Mutational analysis of a nanobody designed against a DUF4352 protein

The starting design is a 113-residue nanobody (VHH) modelled against a strand surface and the adjoining loops of a DUF4352 domain-containing protein from Acinetobacter rudis. All structures and binding effects described here are computed predictions, not measurements. Numbering runs sequentially along each chain and follows no antibody scheme.

Target sequence: MITVNSYAEKLEIISSWFDEGPSNDEGIPLYVFTINLTQVDHKLIGEYCYVSNYGKRDDCNNPIRGKKISTGLYQVDFNSSFGGKNGLAEIKFLDKKMYWIVHRFPRYGAYSIPKESTLVLD

Starting nanobody: EVQLVESGGGVVQPGGSLRLSCVASRIILGIRPMAWYRQTPGNQRDWLATILTRTGAGYADSVKGRFTVSRDNAKNTVYLQMNSLRPEDTALYYCRDPQTDYWGQGTLVTVSS

Modelled complex:
């Protein structure tokens, strides 16, 4: 939802998105990938959290920053709490879903974020 | 600022049970992963369990089968049910929000005859 206020105020959109991985026989998901975003003007700020190995491993509290490329499409940079730096990803909003795709994995350290993910609005 | 407050710690005999609570404020837990850790003096904090969904949770081998994590979203609270307690379970128990890396103050559990 995007609206323009007659006072020329900035439009701010706040949203949370998640992708829950396949569950084992006990109903425990392999991972949960969460992205929290604030979209203002042509900029995007937020954070991601990737909990994996059925909860034992987490790569969280990781800022995301990006800029709009076109309607519903953003290029973002990110790091990993495991030490990886200068990751580059694309976020596309389409049909009430968010598509995440990494174009450049973080370098000079470890990371656990997926190459691709389809997230749903929380 | 996220705030997490643990409670329910105390002294219990071996074989006993305790239920710890972690009440969150300034966030809504929802499906947010939440974790429990414990720490003994001079050691690093040990991961015990993470609730990943409304009910699905993973556990460390040392507590699997004895401890159960649950949540009550109406009360914005995560629980750790601890059964068949042993002296080696004596520790300071922490609730953690992985998403923000915020930790509660901890609640002390002592298992002793």
């Amino acid at each position: 939802m995007i609206t323009v206020n007659s006072y020329a105020e900035k439009l701010e959109i706040i949203s949370s998105w998640f992708d829950e991985g396949p569950s084992n026989d006990e109903g425990i998901p392999l991972y949960v990938f969460t992205i929290n975003l604030t979209q203002v003007d042509h900029k995007l700020i937020g954070e991601y959290c990737y909990v994996s190995n059925y909860g034992k491993r987490d790569d969280c509290n990781n800022p995301i920053r990006g800029k709009k490329i076109s309607t519903g499409l953003y290029q973002v940079d990110f790091n990993s709490s495991f030490g990886g730096k200068n990751g580059l990803a694309e976020i596309k909003f389409l049909d009430k879903k968010m598509y995440w795709i990494v174009h450049r994995f973080p370098r000079y350290g470890a990371y656990s974020i997926p190459k691709e993910s389809t997230l749903v609005l929380d | 600022e996220v705030q997490l407050v643990e409670s329910g710690g105390g002294v219990v005999q071996p074989g006993g049970s305790l239920r710890l609570s972690c009440v969150a404020s300034r966030i809504i837990l929802g499906i947010r992963p939440m974790a429990w850790y414990r720490q003994t003096p001079g050691n690093q904090r040990d991961w015990l369990a993470t609730i990943l969904t409304r009910t699905g949770a993973g556990y460390a081998d040392s507590v699997k089968g004895r401890f159960t994590v649950s949540r009550d979203n109406a009360k914005n609270t995560v629980y750790l049910q601890m059964n068949s307690l042993r002296p080696e379970d004596t520790a300071l128990y922490y609730c953690r929000d992985p998403q923000t890396d915020y930790w509660g103050q901890g609640t002390l559990v002592t298992v002793s005859s």

In CDR1, I31 rests on target F18, and P33 on target V32 and V51. Framework W47 and the CDR2 residues T50 and L52 gather around the target's Y54–K56 loop, while T53 meets target E20 and P29. In CDR3, R96 forms a salt bridge with target D58, and Q99 makes a backbone hydrogen bond with target N61. Each trial mutates the current lead, initially this design.

After the first mutation, G58E in CDR2, the binder is predicted to show a large loss in affinity. The glycine only grazes target I28 and Y54, and the glutamate variant cannot be placed reliably on the target. A long, charged side chain may not fit here, or the backbone may need glycine's flexibility.

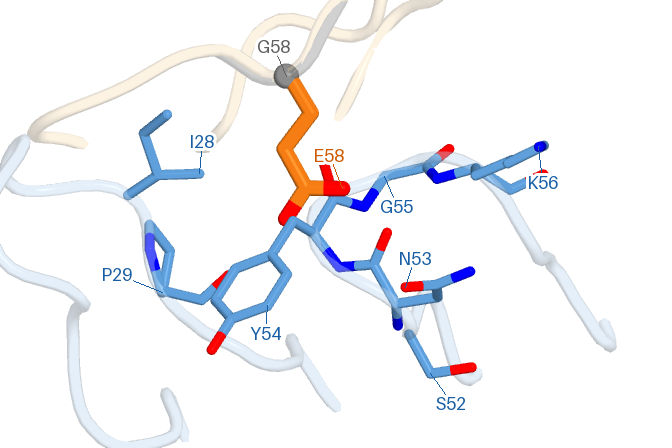
G58E laid onto the earlier pose near target I28, Y54 and G55, with the old side chain gray, the new one orange and target residues blue. Only one of the repeated predictions is pictured each time, with dashes for its possible hydrogen bonds; the description keeps to bonds found in a majority of the models.

The P98V variant, in CDR3, looks like neither a better nor a worse binder in the model. Valine keeps proline's contact with target D58 and adds target C60, while binder T53 leaves target E20. Exchanging one small nonpolar residue for another seems to matter little, and proline stays.

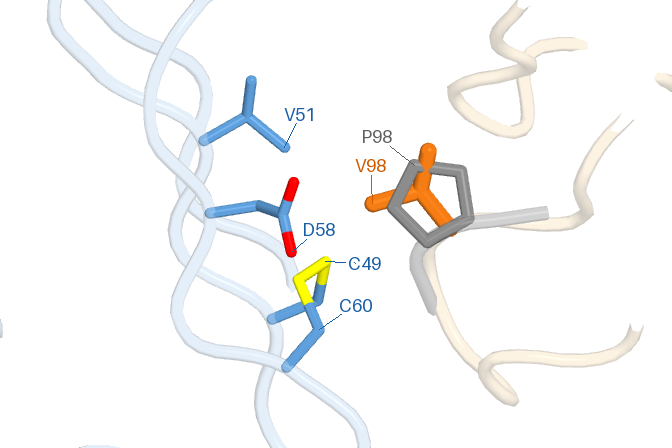
P98V beside target D58 and C60.

With T50D, the complex is predicted to bind far less tightly than the current lead. This CDR2 threonine lies against target G55 and hydrogen bonds to its backbone, whereas aspartate yields no dependable binding mode. A carboxylate probably cannot replace the hydroxyl as a hydrogen-bond donor, and its charge would be costly to bury.

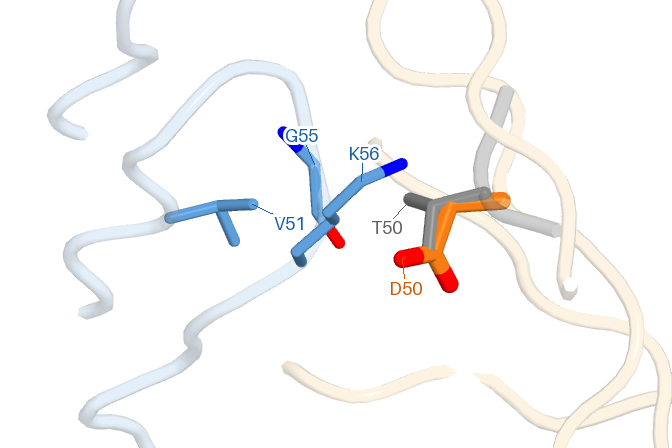
T50D with target V51, G55 and K56.

Under T100S, computed binding to the target is better. Threonine and serine alike only brush target N61 from CDR3, but binder W47 gains a hydrogen bond to the backbone of target G55. Any benefit of removing the methyl group therefore seems indirect. This variant becomes the current lead.

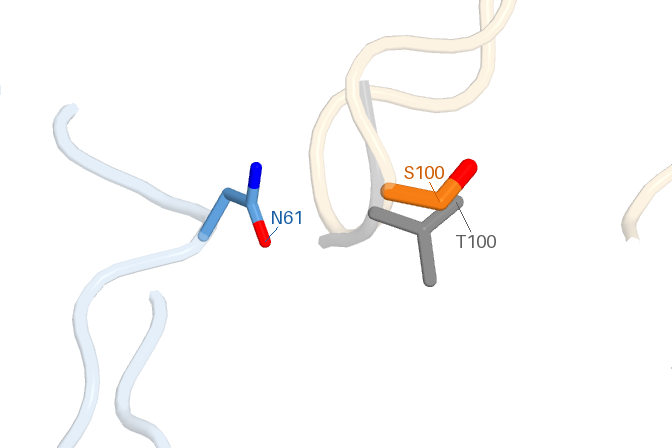
T100S next to target N61.

After A57S in CDR2, the binder is expected to lose affinity. Both residues make only marginal contact with target I28, so the contacts do not explain the loss. Alanine is retained.

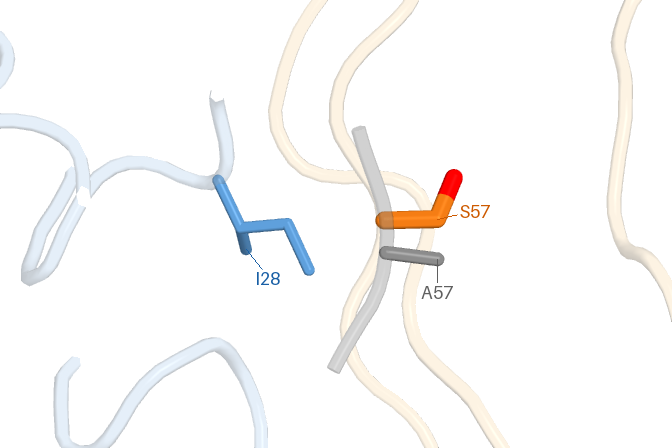
A57S next to target I28.

The I28L variant looks, by prediction, about as good a binder as the current lead. Neither isomer engages the target consistently from this CDR1 position. Binder Q99 gains a hydrogen bond to target E47, without evident benefit, and the mutation is not kept.

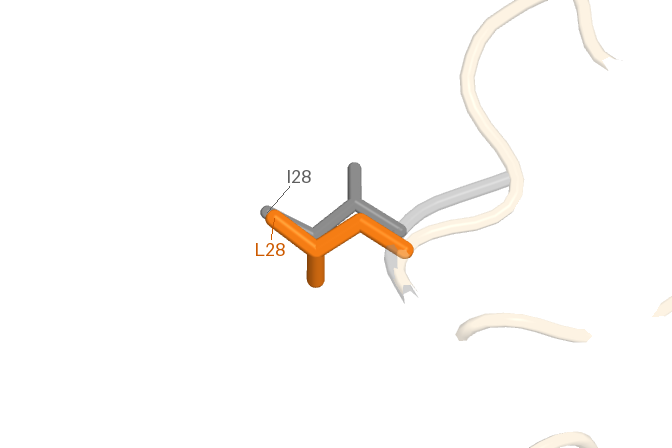
I28L, with no target residue close enough to be drawn.

The T55D complex is modelled to bind about as tightly as the current lead. Neither side chain at this CDR2 position has a lasting target contact, although binder L52 now also meets target Y31. The charge is presumably tolerated because it lies outside the interface. The lead is unchanged.

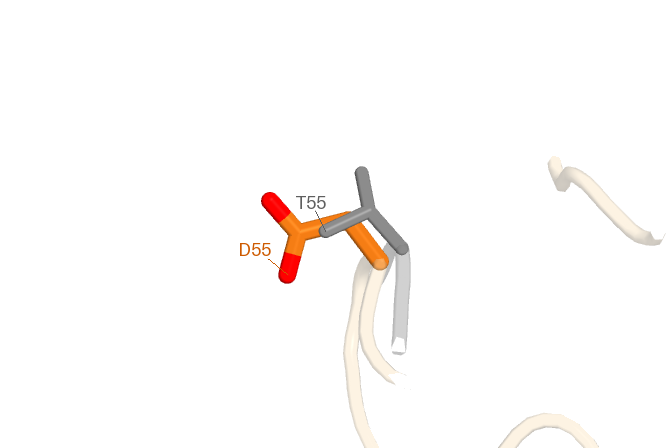
T55D, with no target residue in drawing range.

Under G30S in CDR1, predicted binding is essentially unaffected. Like the glycine, the serine finds no stable partner on the target, so its hydroxyl appears to add nothing. Glycine remains.

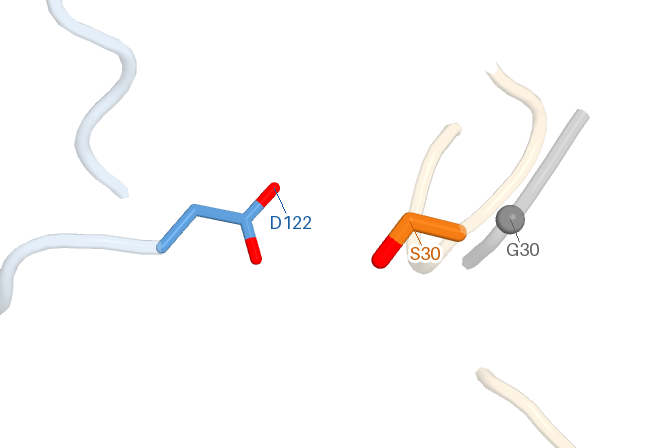
G30S with target D122.

After P33F, also in CDR1, the binder shows a predicted gain in affinity. In the current lead, proline contacts only target V51, whereas phenylalanine spreads across target V32, T34, C49 and V51. The large ring plausibly covers a mostly nonpolar strand surface that proline leaves open. The neighbouring binder R32 also gains contact with target F18 and salt bridges to target E20 and D122, which may contribute. P33F joins T100S in the current lead.

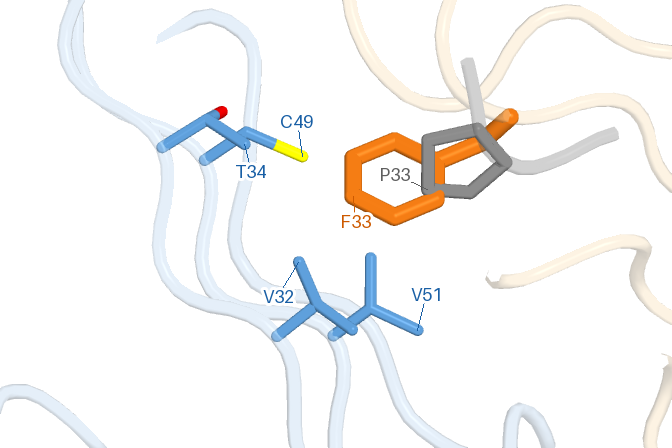
P33F with target V32, T34, C49 and V51.

The R32N variant looks like a far worse binder in the model. Arginine lies along target F18 and T34 and pairs with the acidic E20 and D122; with asparagine, no reliable complex emerges. The short, neutral amide probably offers neither the reach nor the charge for this site.

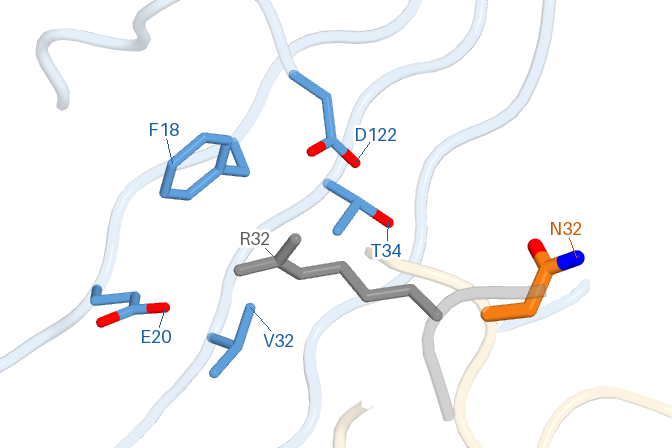
R32N laid onto the earlier pose beside target F18, E20, T34 and D122.

The R32Q complex is likewise predicted to bind far less tightly than the current lead. Glutamine holds none of arginine's target contacts, and binder L52 loses target V32. Since the longer amide also falls short, the position seems to need arginine's charge, its full length, or both. Arginine stays.

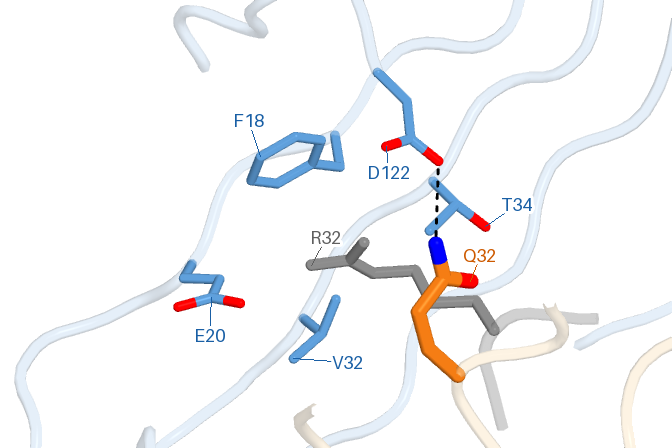
R32Q beside target F18, E20, T34 and D122.

Under Q99W in CDR3, computed binding is about the same. Glutamine contacts target C49, hydrogen bonds to T34 and pairs its backbone with N61. Tryptophan gives up those bonds but lies across target T34, N36, E47, Y48 and C49. Meanwhile, binder P98 gains target C60 and binder L52 loses target P29. Broader packing may simply offset the lost hydrogen bonds, and glutamine is retained.

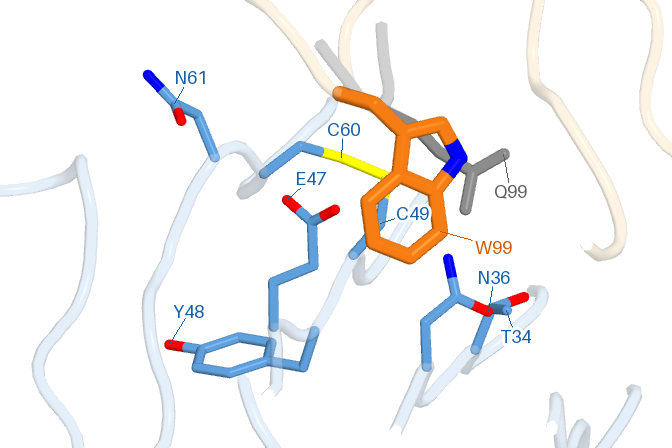
Q99W with target T34, N36, E47, Y48 and C49.

After P98Q, the binder is expected to gain affinity over the current lead. Glutamine preserves the contact with target D58 and adds a hydrogen bond to the backbone of target G55, which neither proline nor valine can make through its side chain. That bond is a likely source of the gain. Binder W47 also picks up target Y54 and binder Q99 bonds to target E47, while binder L52 loses target P29. The mutation is carried forward.

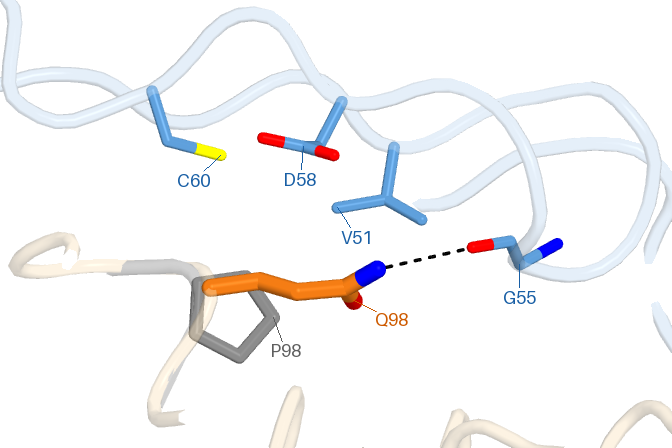
P98Q with target G55 and D58.

The I31Y variant looks like a worse binder by prediction. By this stage the CDR1 isoleucine only skims target D122, and tyrosine makes no persistent contact. Binder Q98 gains a hydrogen bond to target D58, but binder R32 loses its salt bridge to D122 and binder W47 its contact with target Y54. The bulkier ring may unsettle the adjacent arginine, and isoleucine is kept.

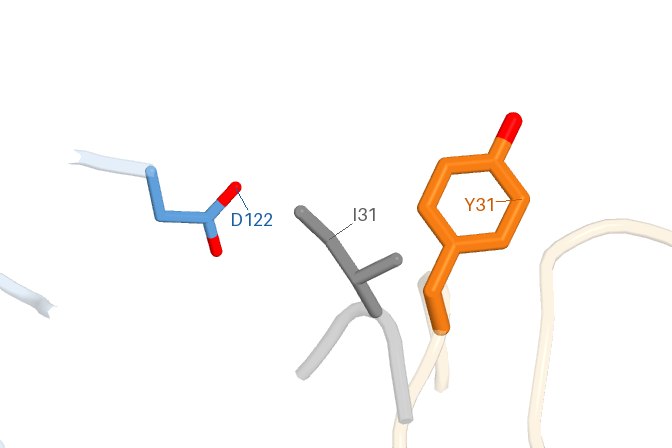
I31Y near target D122.

The L52Y complex is predicted to bind far less tightly than the current lead. The CDR2 leucine nestles among target V32, V51, Y54 and G55, whereas tyrosine meets only P29 and V32. Binder F33, W47 and T53 lose target T34, Y54 and P29, respectively, although binder Q98 gains a hydrogen bond to target D58. The ring appears too large for the site and seems to displace its neighbours.

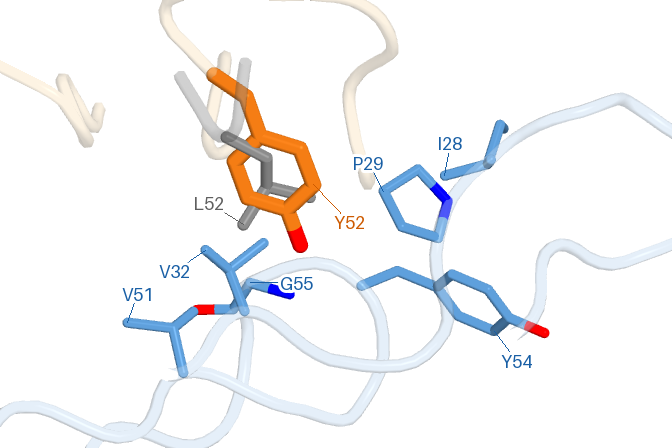
L52Y with target P29, V32, V51, Y54 and G55.

Under L52K, modelled binding is far worse. Where leucine fills a largely hydrophobic site, lysine leaves the nanobody without a well-defined position on the target, probably because its charge would be buried. Together with the tyrosine result, this suggests a need for a compact, nonpolar side chain. Leucine stays.

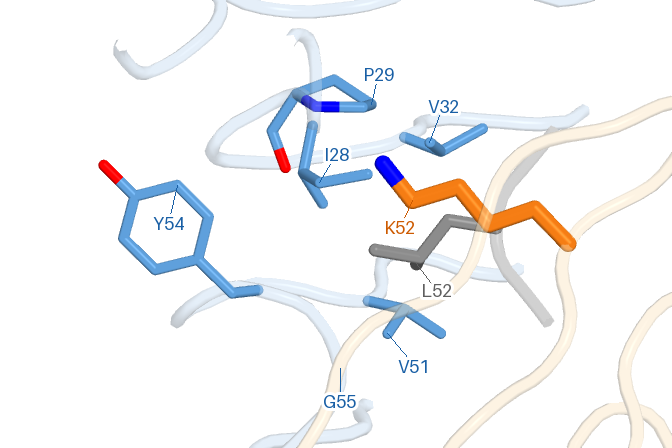
L52K laid onto the earlier pose among target V32, V51, Y54 and G55.

The best design overall is P33F/P98Q/T100S, which is predicted to bind far better than the starting nanobody and has a confidently modelled interface.

Final nanobody: EVQLVESGGGVVQPGGSLRLSCVASRIILGIRFMAWYRQTPGNQRDWLATILTRTGAGYADSVKGRFTVSRDNAKNTVYLQMNSLRPEDTALYYCRDQQSDYWGQGTLVTVSS

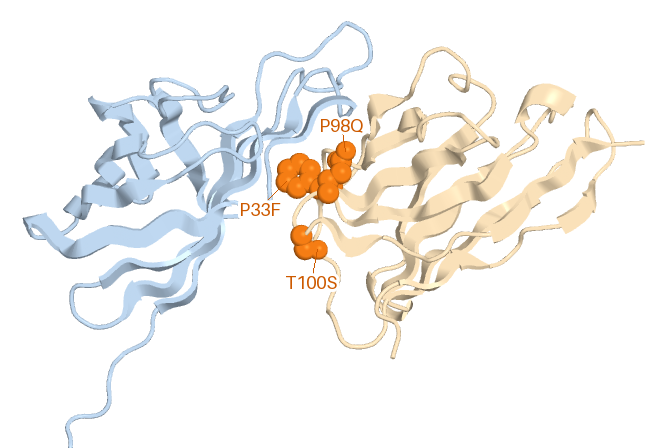
The final complex, with the target pale blue, the binder pale orange and the side chains that differ from the start as orange spheres.

The predictions favor a nonpolar centre over target V32 and V51, supplied by an aromatic ring at binder position 33 and leucine at 52. Beside it, they favor neutral hydrogen-bonding groups directed at the backbone of target G55, as binder W47, T50 and Q98 provide. Serine is preferred to threonine at binder position 100, apparently indirectly.

Around this centre, the models place basic side chains against the target's acidic residues. Binder R32 is the best supported, lying on target F18 and pairing with D122 in the final complex. Binder R54, K64 and R96 pair with target D122, E26 and D58, respectively, but are untested by mutation. Binder position 99 accepts either glutamine or tryptophan against target C49, and the mutations tried at the peripheral positions 28, 30 and 55 make little difference.

In the binder, the predictions argue most strongly against acidic residues at 50 and 58, neutral amides at 32, and tyrosine or lysine at 52. They also disfavor tyrosine at 31 and serine at 57, even though these positions hardly meet the target when mutated.